Reshaping a nanobody's interface with an SRPBCC family protein

The target, an SRPBCC family protein from Mycobacteriales: MASTTVDTVIAAPRETVYRLFADRESISPYLPVQLKLVKPGTTEREGVGAQHHVGVGPVGVTEEITALVPGERMEYKIVKGAPVKRHVGIVTFADADGGTRVTYTMESEPSLPVPAKVLEAGLKVLITQFINGAKKAVR

The starting nanobody: QLQLVESGGGLVQAGGSLRLSCTASGSTQLMGWFRQGPGKEREFVAVIFTETGETYYVDSVKGRFTISRDNAKNTLYLQMNSLKSEDTAVYYCAAPIFFLNFKLYWGKGTRVTVSS

In silico complex, binder last:
């Protein structure tokens, strides 16, 4: 099992930062990976149950939004495209001096013949890419 | 699709040094080395992350091997010092196109033989 958390402050209002992560296609222009909606949510297009392809060209995974608390929290999981027992993402948003405190956690149980700390470092790289993309988007 | 081409293997006496190279046909998030010794399973040796430069090694090579990369050339290196007979193996370069789907692309390998 690998788990990584990154905690940072993004210089923008909480609702603005929340929507960059929760409306997942909106951050895609600022990332080295692409996010594309492939299944709309149960009630809202960008709501719970929405699925996105996340990857580089045709190579990627499908992620499903599993929980949304507007302005406060977003959760998702991998549903397709990776040999994992479990992979979840959890993002929380809070007001902070200078903008919004973002706490982004990924938990993963993959089958790879590498040490867990290598897997955790890889997850940290992915989280950092999303955070840097959000920072670019609010400038 | 990603192509990986290794070079630098050969015969070397114990205590000696070799430098392995691997050129990638495209950009990667990380690159690493694995090895397979006679009668053994393929095992992790070292990895370097492209963006952060962070490195990780299996315990048996720490202090003796150094992984590095040249970003301009998409080339991965493994400097192997103080070689032991236990380091005898085919060394494979590996990299993913997208980390989360855990699909690694592999080179054909380069043989390292350490004689006593």
């Amino acid at each position: 099992m690998a788990s990584t958390t990154v905690d940072t402050v993004i210089a923008a209002p909480r609702e603005t930062v929340y929507r960059l992560f929760a409306d997942r296609e909106s951050i895609s222009p600022y990332l080295p990976v692409q996010l594309k909606l492939v299944k709309p949510g149960t009630t809202e297009r960008e709501g719970v149950g929405a699925q996105h392809h996340v990857g580089v060209g045709p190579v990627g995974v499908t992620e499903e939004i599993t929980a949304l608390v507007p302005g406060e929290r977003m959760e998702y999981k991998i549903v397709k495209g990776a040999p994992v027992k479990r992979h979840v993402g959890i993002v929380t948003f809070a007001d902070a001096d200078g903008g919004t405190r973002v706490t982004y956690t990924m938990e993963s149980e993959p089958s790879l013949p590498v040490p867990a700390k290598v897997l955790e470092a890889g997850l940290k790289v992915l989280i950092t890419q999303f955070i840097n993309g959000a920072k670019k988007a609010v400038r | 699709q990603l192509q990986l081409v290794e070079s630098g293997g050969g015969l070397v006496q114990a205590g000696g040094s070799l430098r392995l190279s691997c050129t990638a046909s495209g950009s990667t998030q990380l690159m690493g080395w694995f090895r397979q010794g006679p009668g053994k399973e393929r095992e992790f040796v070292a990895v370097i992350f492209t963006e952060t430069g962070e490195t990780y090694y299996v315990d048996s090579v720490k202090g003796r091997f150094t992984i590095s990369r040249d970003n301009a050339k998409n080339t991965l290196y493994l400097q192997m010092n103080s070689l032991k007979s236990e380091d005898t193996a085919v060394y494979y370069c590996a990299a993913p196109i997208f980390f989360l789907n855990f699909k690694l692309y592999w080179g054909k390998g380069t043989r390292v033989t350490v004689s006593s």

Numbering runs sequentially along each chain, not by an antibody scheme. The site is largely nonpolar. Binder Val47, Phe49, Tyr56 and Phe99 lie along a target helix, from Lys117 to Leu126. Binder Phe98 and Leu100 reach the target's strands, while binder Phe44 and Phe102 meet its loops. All structures here are computed rather than measured, as is every verdict on binding. Each candidate makes one or more swaps in the working design, the best so far.

For phenylalanine 102 to tyrosine, the model expects binding to fall. The original ring rests against target Pro83, Val84 and Leu112. With the added hydroxyl, no reliable complex emerges, so contacts cannot explain the loss. The swap is dropped.

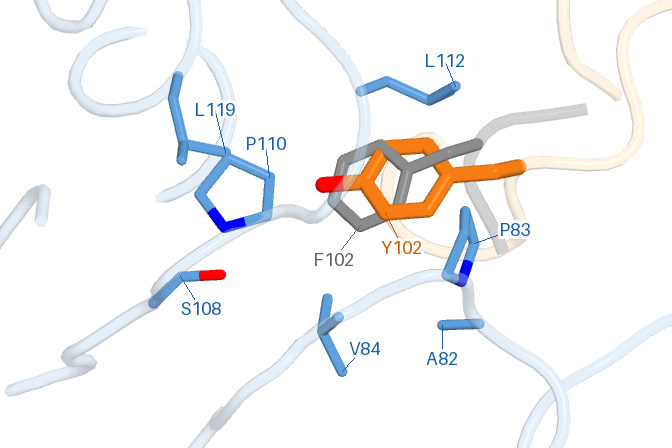
Phenylalanine 102 (old, gray) to tyrosine (new, orange), with target residues including Pro83, Val84 and Leu112 in blue. In every panel, a dashed line is a polar contact in that particular model; a bond that most other predictions lack is treated as absent in the text.

With the working design as the baseline, glutamine 29 to phenylalanine raises predicted affinity. The glutamine only grazes target Gln129, whereas the ring lies against target Val125 and Leu126. Covering this nonpolar stretch of helix plausibly supplies the gain. Phe29 joins the working design.

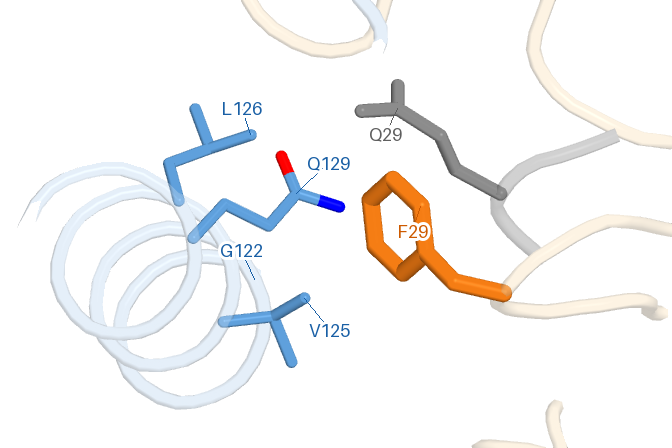
Glutamine 29 to phenylalanine, beside target Val125, Leu126 and Gln129.

Against the working design, phenylalanine 49 to tyrosine likely loses heavily on binding. Phe49 sits on target Ala121, Gly122 and Val125, and the candidate cannot be placed with confidence. Small residues let a ring approach the helix closely, perhaps leaving a hydroxyl neither room nor a partner. Phe49 stays.

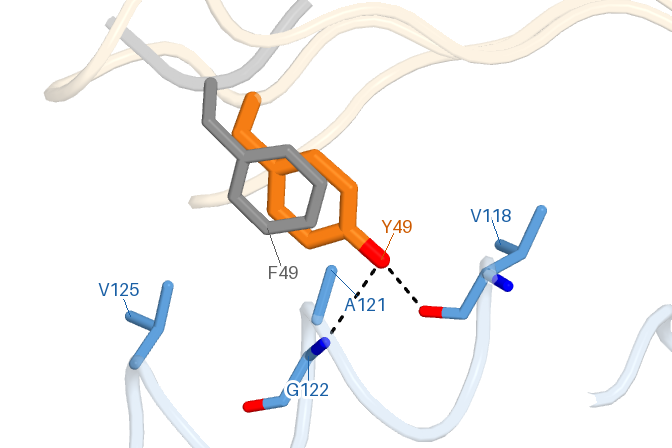
Phenylalanine 49 to tyrosine, beside target Ala121, Gly122 and Val125.

Where phenylalanine 49 to tyrosine is paired with tyrosine 56 to proline, predicted affinity drops sharply. Both original rings lean on the target helix, and again no dependable arrangement is found. The swap at 49 already causes a large loss alone, so this discarded pair says little about proline.

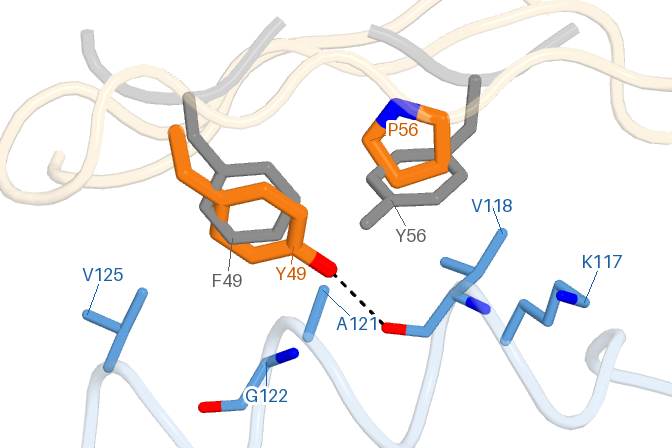
Phenylalanine 49 to tyrosine and tyrosine 56 to proline, beside target Lys117, Ala121 and Val125.

For tyrosine 56 to proline alone, the model expects binding to fall. Tyrosine spans target Lys117, Val118 and Ala121, but proline no longer reaches Ala121. Its shorter reach and constrained backbone may both matter. Tyr56 stays.

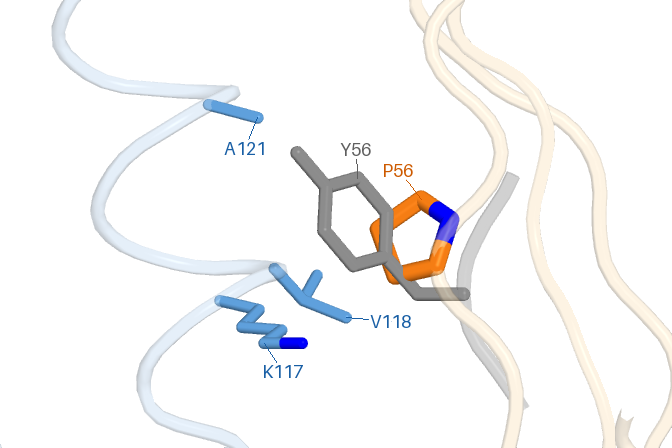
Tyrosine 56 to proline, beside target Lys117, Val118 and Ala121.

Relative to the working design, phenylalanine 102 to leucine lowers predicted affinity. The ring now touches target Pro83, Pro110, Val114 and Leu119, of which leucine keeps only Pro83. Nonpolar character alone seems insufficient to fill this space, and the swap is dropped.

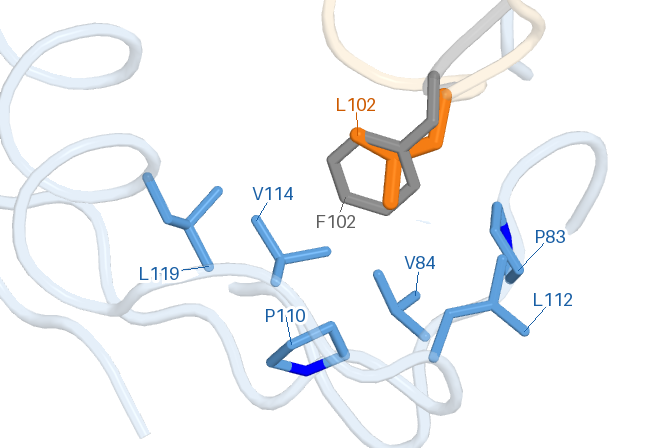
Phenylalanine 102 to leucine, beside target Pro83, Pro110, Val114 and Leu119.

Valine 47 to isoleucine with leucine 100 to isoleucine likely loses on binding by a wide margin. Val47 meets target Val118, and Leu100 meets target Val61 and Leu126. The candidate has no trustworthy placement and is discarded. Added bulk or altered branching could spoil the fit, but neither swap is isolated.

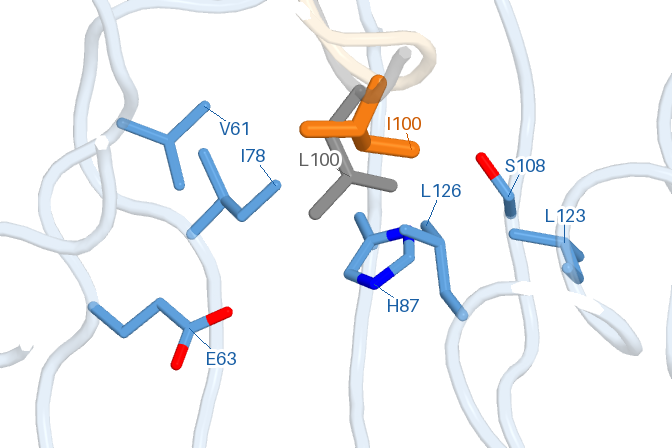
Leucine 100 to isoleucine, beside target Val61, Ile78 and Leu126.

Where phenylalanine 49 to isoleucine accompanies phenylalanine 98 to serine, computed affinity plunges. The pair takes one ring off the target helix and another off the patch around target Val54, Gly55 and Val61. Lost nonpolar surface is a possible cause, though there is no reliable complex to inspect. Neither swap is kept.

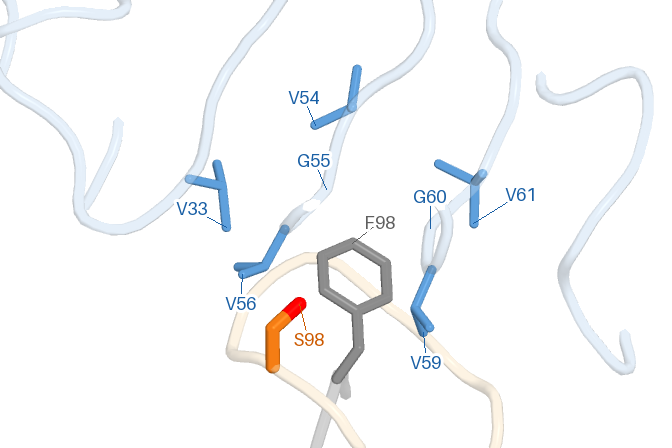
Phenylalanine 98 to serine, beside target Val54, Gly55 and Val61.

For phenylalanine 29 to leucine with phenylalanine 98 to glycine, the model expects binding to fall steeply. Leu29 merely brushes target Leu126 and Gln129, and Gly98 makes no lasting contact. The binder shifts, its Phe99 leaving target Leu119 and Gly122. The original side chains may together hold it in register, and both stay.

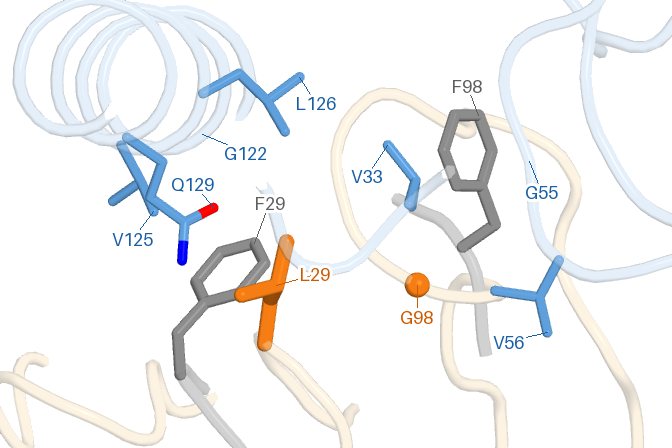
Phenylalanine 98 to glycine and phenylalanine 29 to leucine, with target Gly55, Val125 and Leu126.

With the working design as the baseline, phenylalanine 29 to tryptophan plus leucine 100 to tryptophan greatly lowers predicted affinity. Trp100 adds target Val33, Val54 and Phe130 to leucine's contacts, but Trp29 loses its hold on the helix, and binder Phe99 loses target Leu119. A larger side chain can apparently gain contacts while the interface as a whole suffers. The pair is dropped.

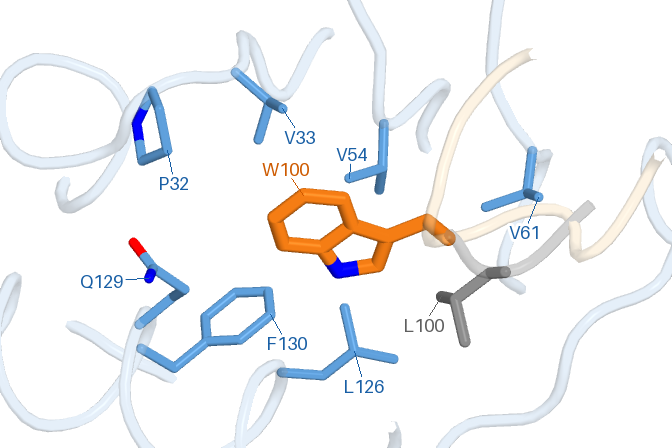
Leucine 100 to tryptophan, beside target Val33, Val54 and Phe130.

Against the working design, phenylalanine 102 to tyrosine likely wins on binding. The ring keeps target Pro83 and Pro110, trades Val114 and Leu119 for Val84 and Leu112, and gains a hydrogen bond to target Ser108. The same swap lost ground in the starting nanobody, which differs only at 29, so Phe29 may seat the binder where the hydroxyl can find a partner. Tyr102 is carried forward.

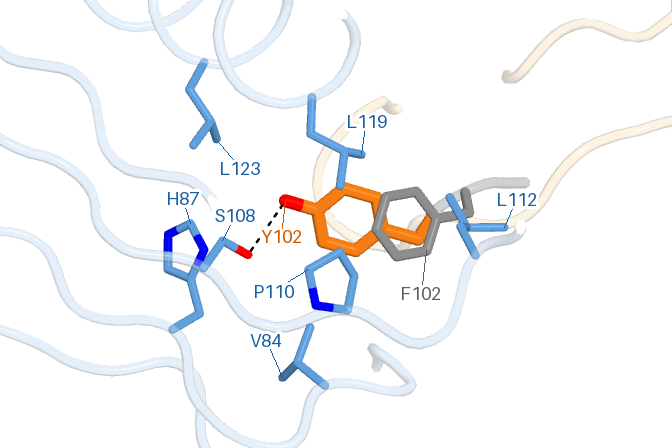
Phenylalanine 102 to tyrosine, beside target Val84, Ser108, Pro110 and Leu112.

Where glutamate 51 to asparagine and tyrosine 102 to methionine are made together, modelled affinity drops sharply. Glu51 hydrogen-bonds to target Gln129, whereas asparagine only skims target Val125. Methionine retains tyrosine's nonpolar contacts but lacks its bond to target Ser108. The missing polar links plausibly explain the loss, in unknown shares. Neither swap is kept.

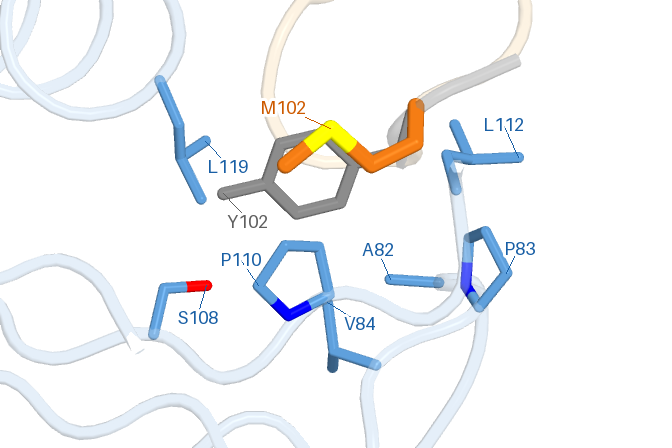
Tyrosine 102 to methionine, beside target Pro83, Ser108 and Leu119.

For proline 96 to alanine with phenylalanine 98 to leucine, the model expects binding to rise. Position 96 has no persistent target contact either way. Leu98 keeps only target Gly55 and Gly60, but binder Leu100 now reaches target Val54 and Ile78. A smaller neighbor or a freer backbone may let the binder's loop settle, so neither swap earns sole credit. Both join the working design.

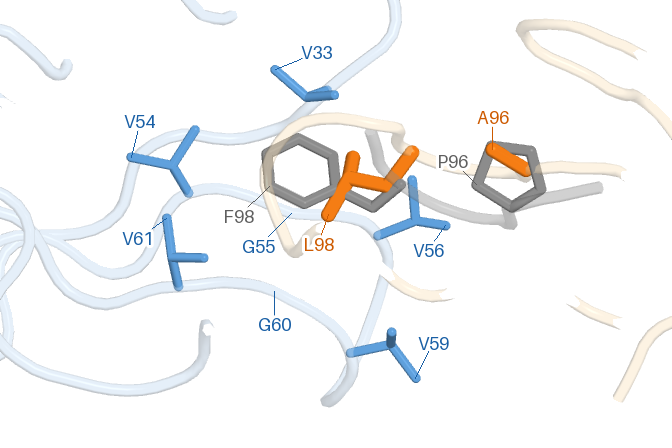
Phenylalanine 98 to leucine and proline 96 to alanine, with target Val54, Gly55 and Gly60.

Relative to this working design, tyrosine 102 to glycine lowers predicted affinity. The ring's packing and its bond to target Ser108 give way to faint contact with target Pro83, Ser111 and Leu112, probably leaving the space between the loops unfilled. Tyr102 stays.

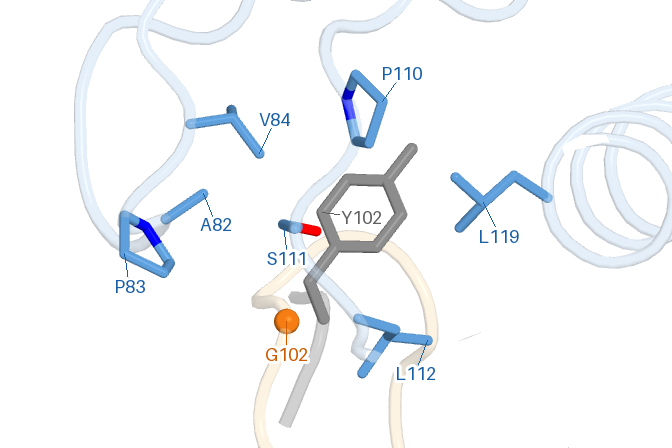
Tyrosine 102 to glycine, beside target Pro83, Ser111 and Leu112.

Against the working design, phenylalanine 29 to glutamine likely loses heavily on binding. The reversal removes the ring from target Gly122, Val125 and Leu126, and no convincing complex remains. This supports a role for Phe29 as an anchor, and it stays.

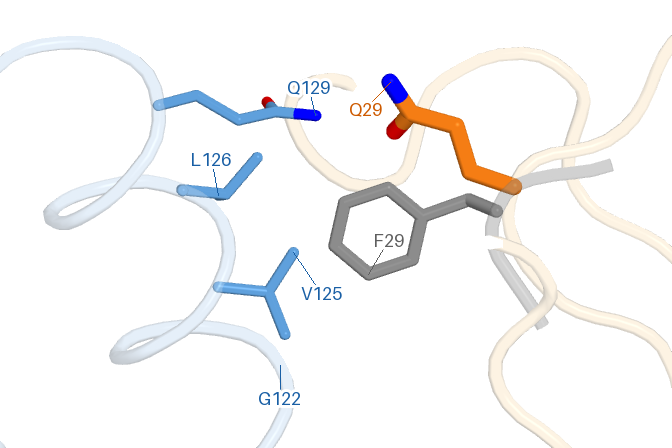
Phenylalanine 29 to glutamine, beside target Gly122, Val125 and Leu126.

Where phenylalanine 99 to serine joins tyrosine 102 to alanine, predicted affinity falls steeply. Ser99 keeps target Leu126 but not Leu119 or Gly122, Ala102 disengages from the target's loops, and the binder shifts. Removing both rings probably hollows out the interface. The candidate is discarded.

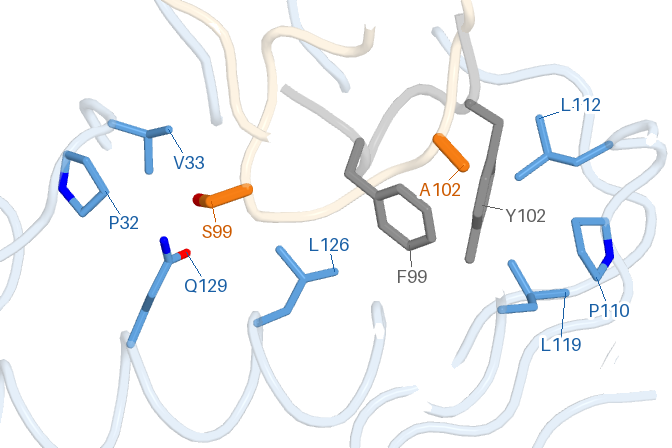
Tyrosine 102 to alanine and phenylalanine 99 to serine, with target Pro110, Leu119 and Leu126.

The best design carries Phe29, Ala96, Leu98 and Tyr102. Its interface is modelled with confidence, and it is predicted to bind far better than the start.

Its sequence: QLQLVESGGGLVQAGGSLRLSCTASGSTFLMGWFRQGPGKEREFVAVIFTETGETYYVDSVKGRFTISRDNAKNTLYLQMNSLKSEDTAVYYCAAAILFLNYKLYWGKGTRVTVSS

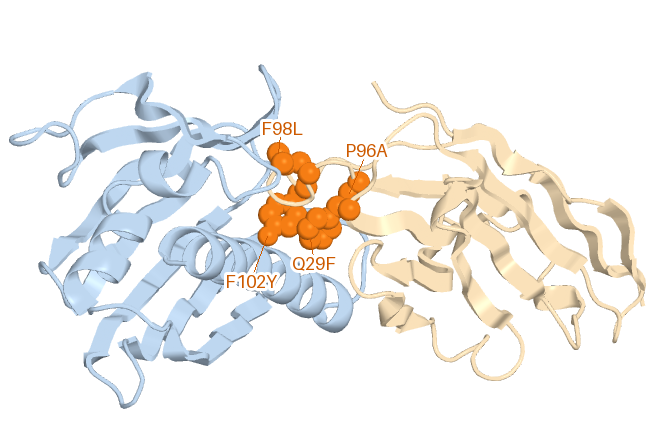
The whole final complex, with the target pale blue, the binder pale orange and side chains that differ from the start as orange spheres.

Against this target, the predictions favor aromatic cover along the helix, supplied by binder Phe29, Phe49, Tyr56 and Phe99. Toward the strands they favor medium-sized nonpolar side chains, leucines at binder positions 98 and 100 with alanine at 96, although the evidence for these positions and for 99 comes from paired swaps. Between the target's loops they favor tyrosine at 102 once Phe29 is present, combining packing with a hydrogen bond to target Ser108. Binder Glu51 adds a polar link to target Gln129.

The predictions argue against tyrosine at binder position 49, proline at 56, glutamine at 29 and loss of the ring at 102. They also disfavor the combinations that cut 98 or 99 down to a tiny residue or put tryptophan at both 29 and 100.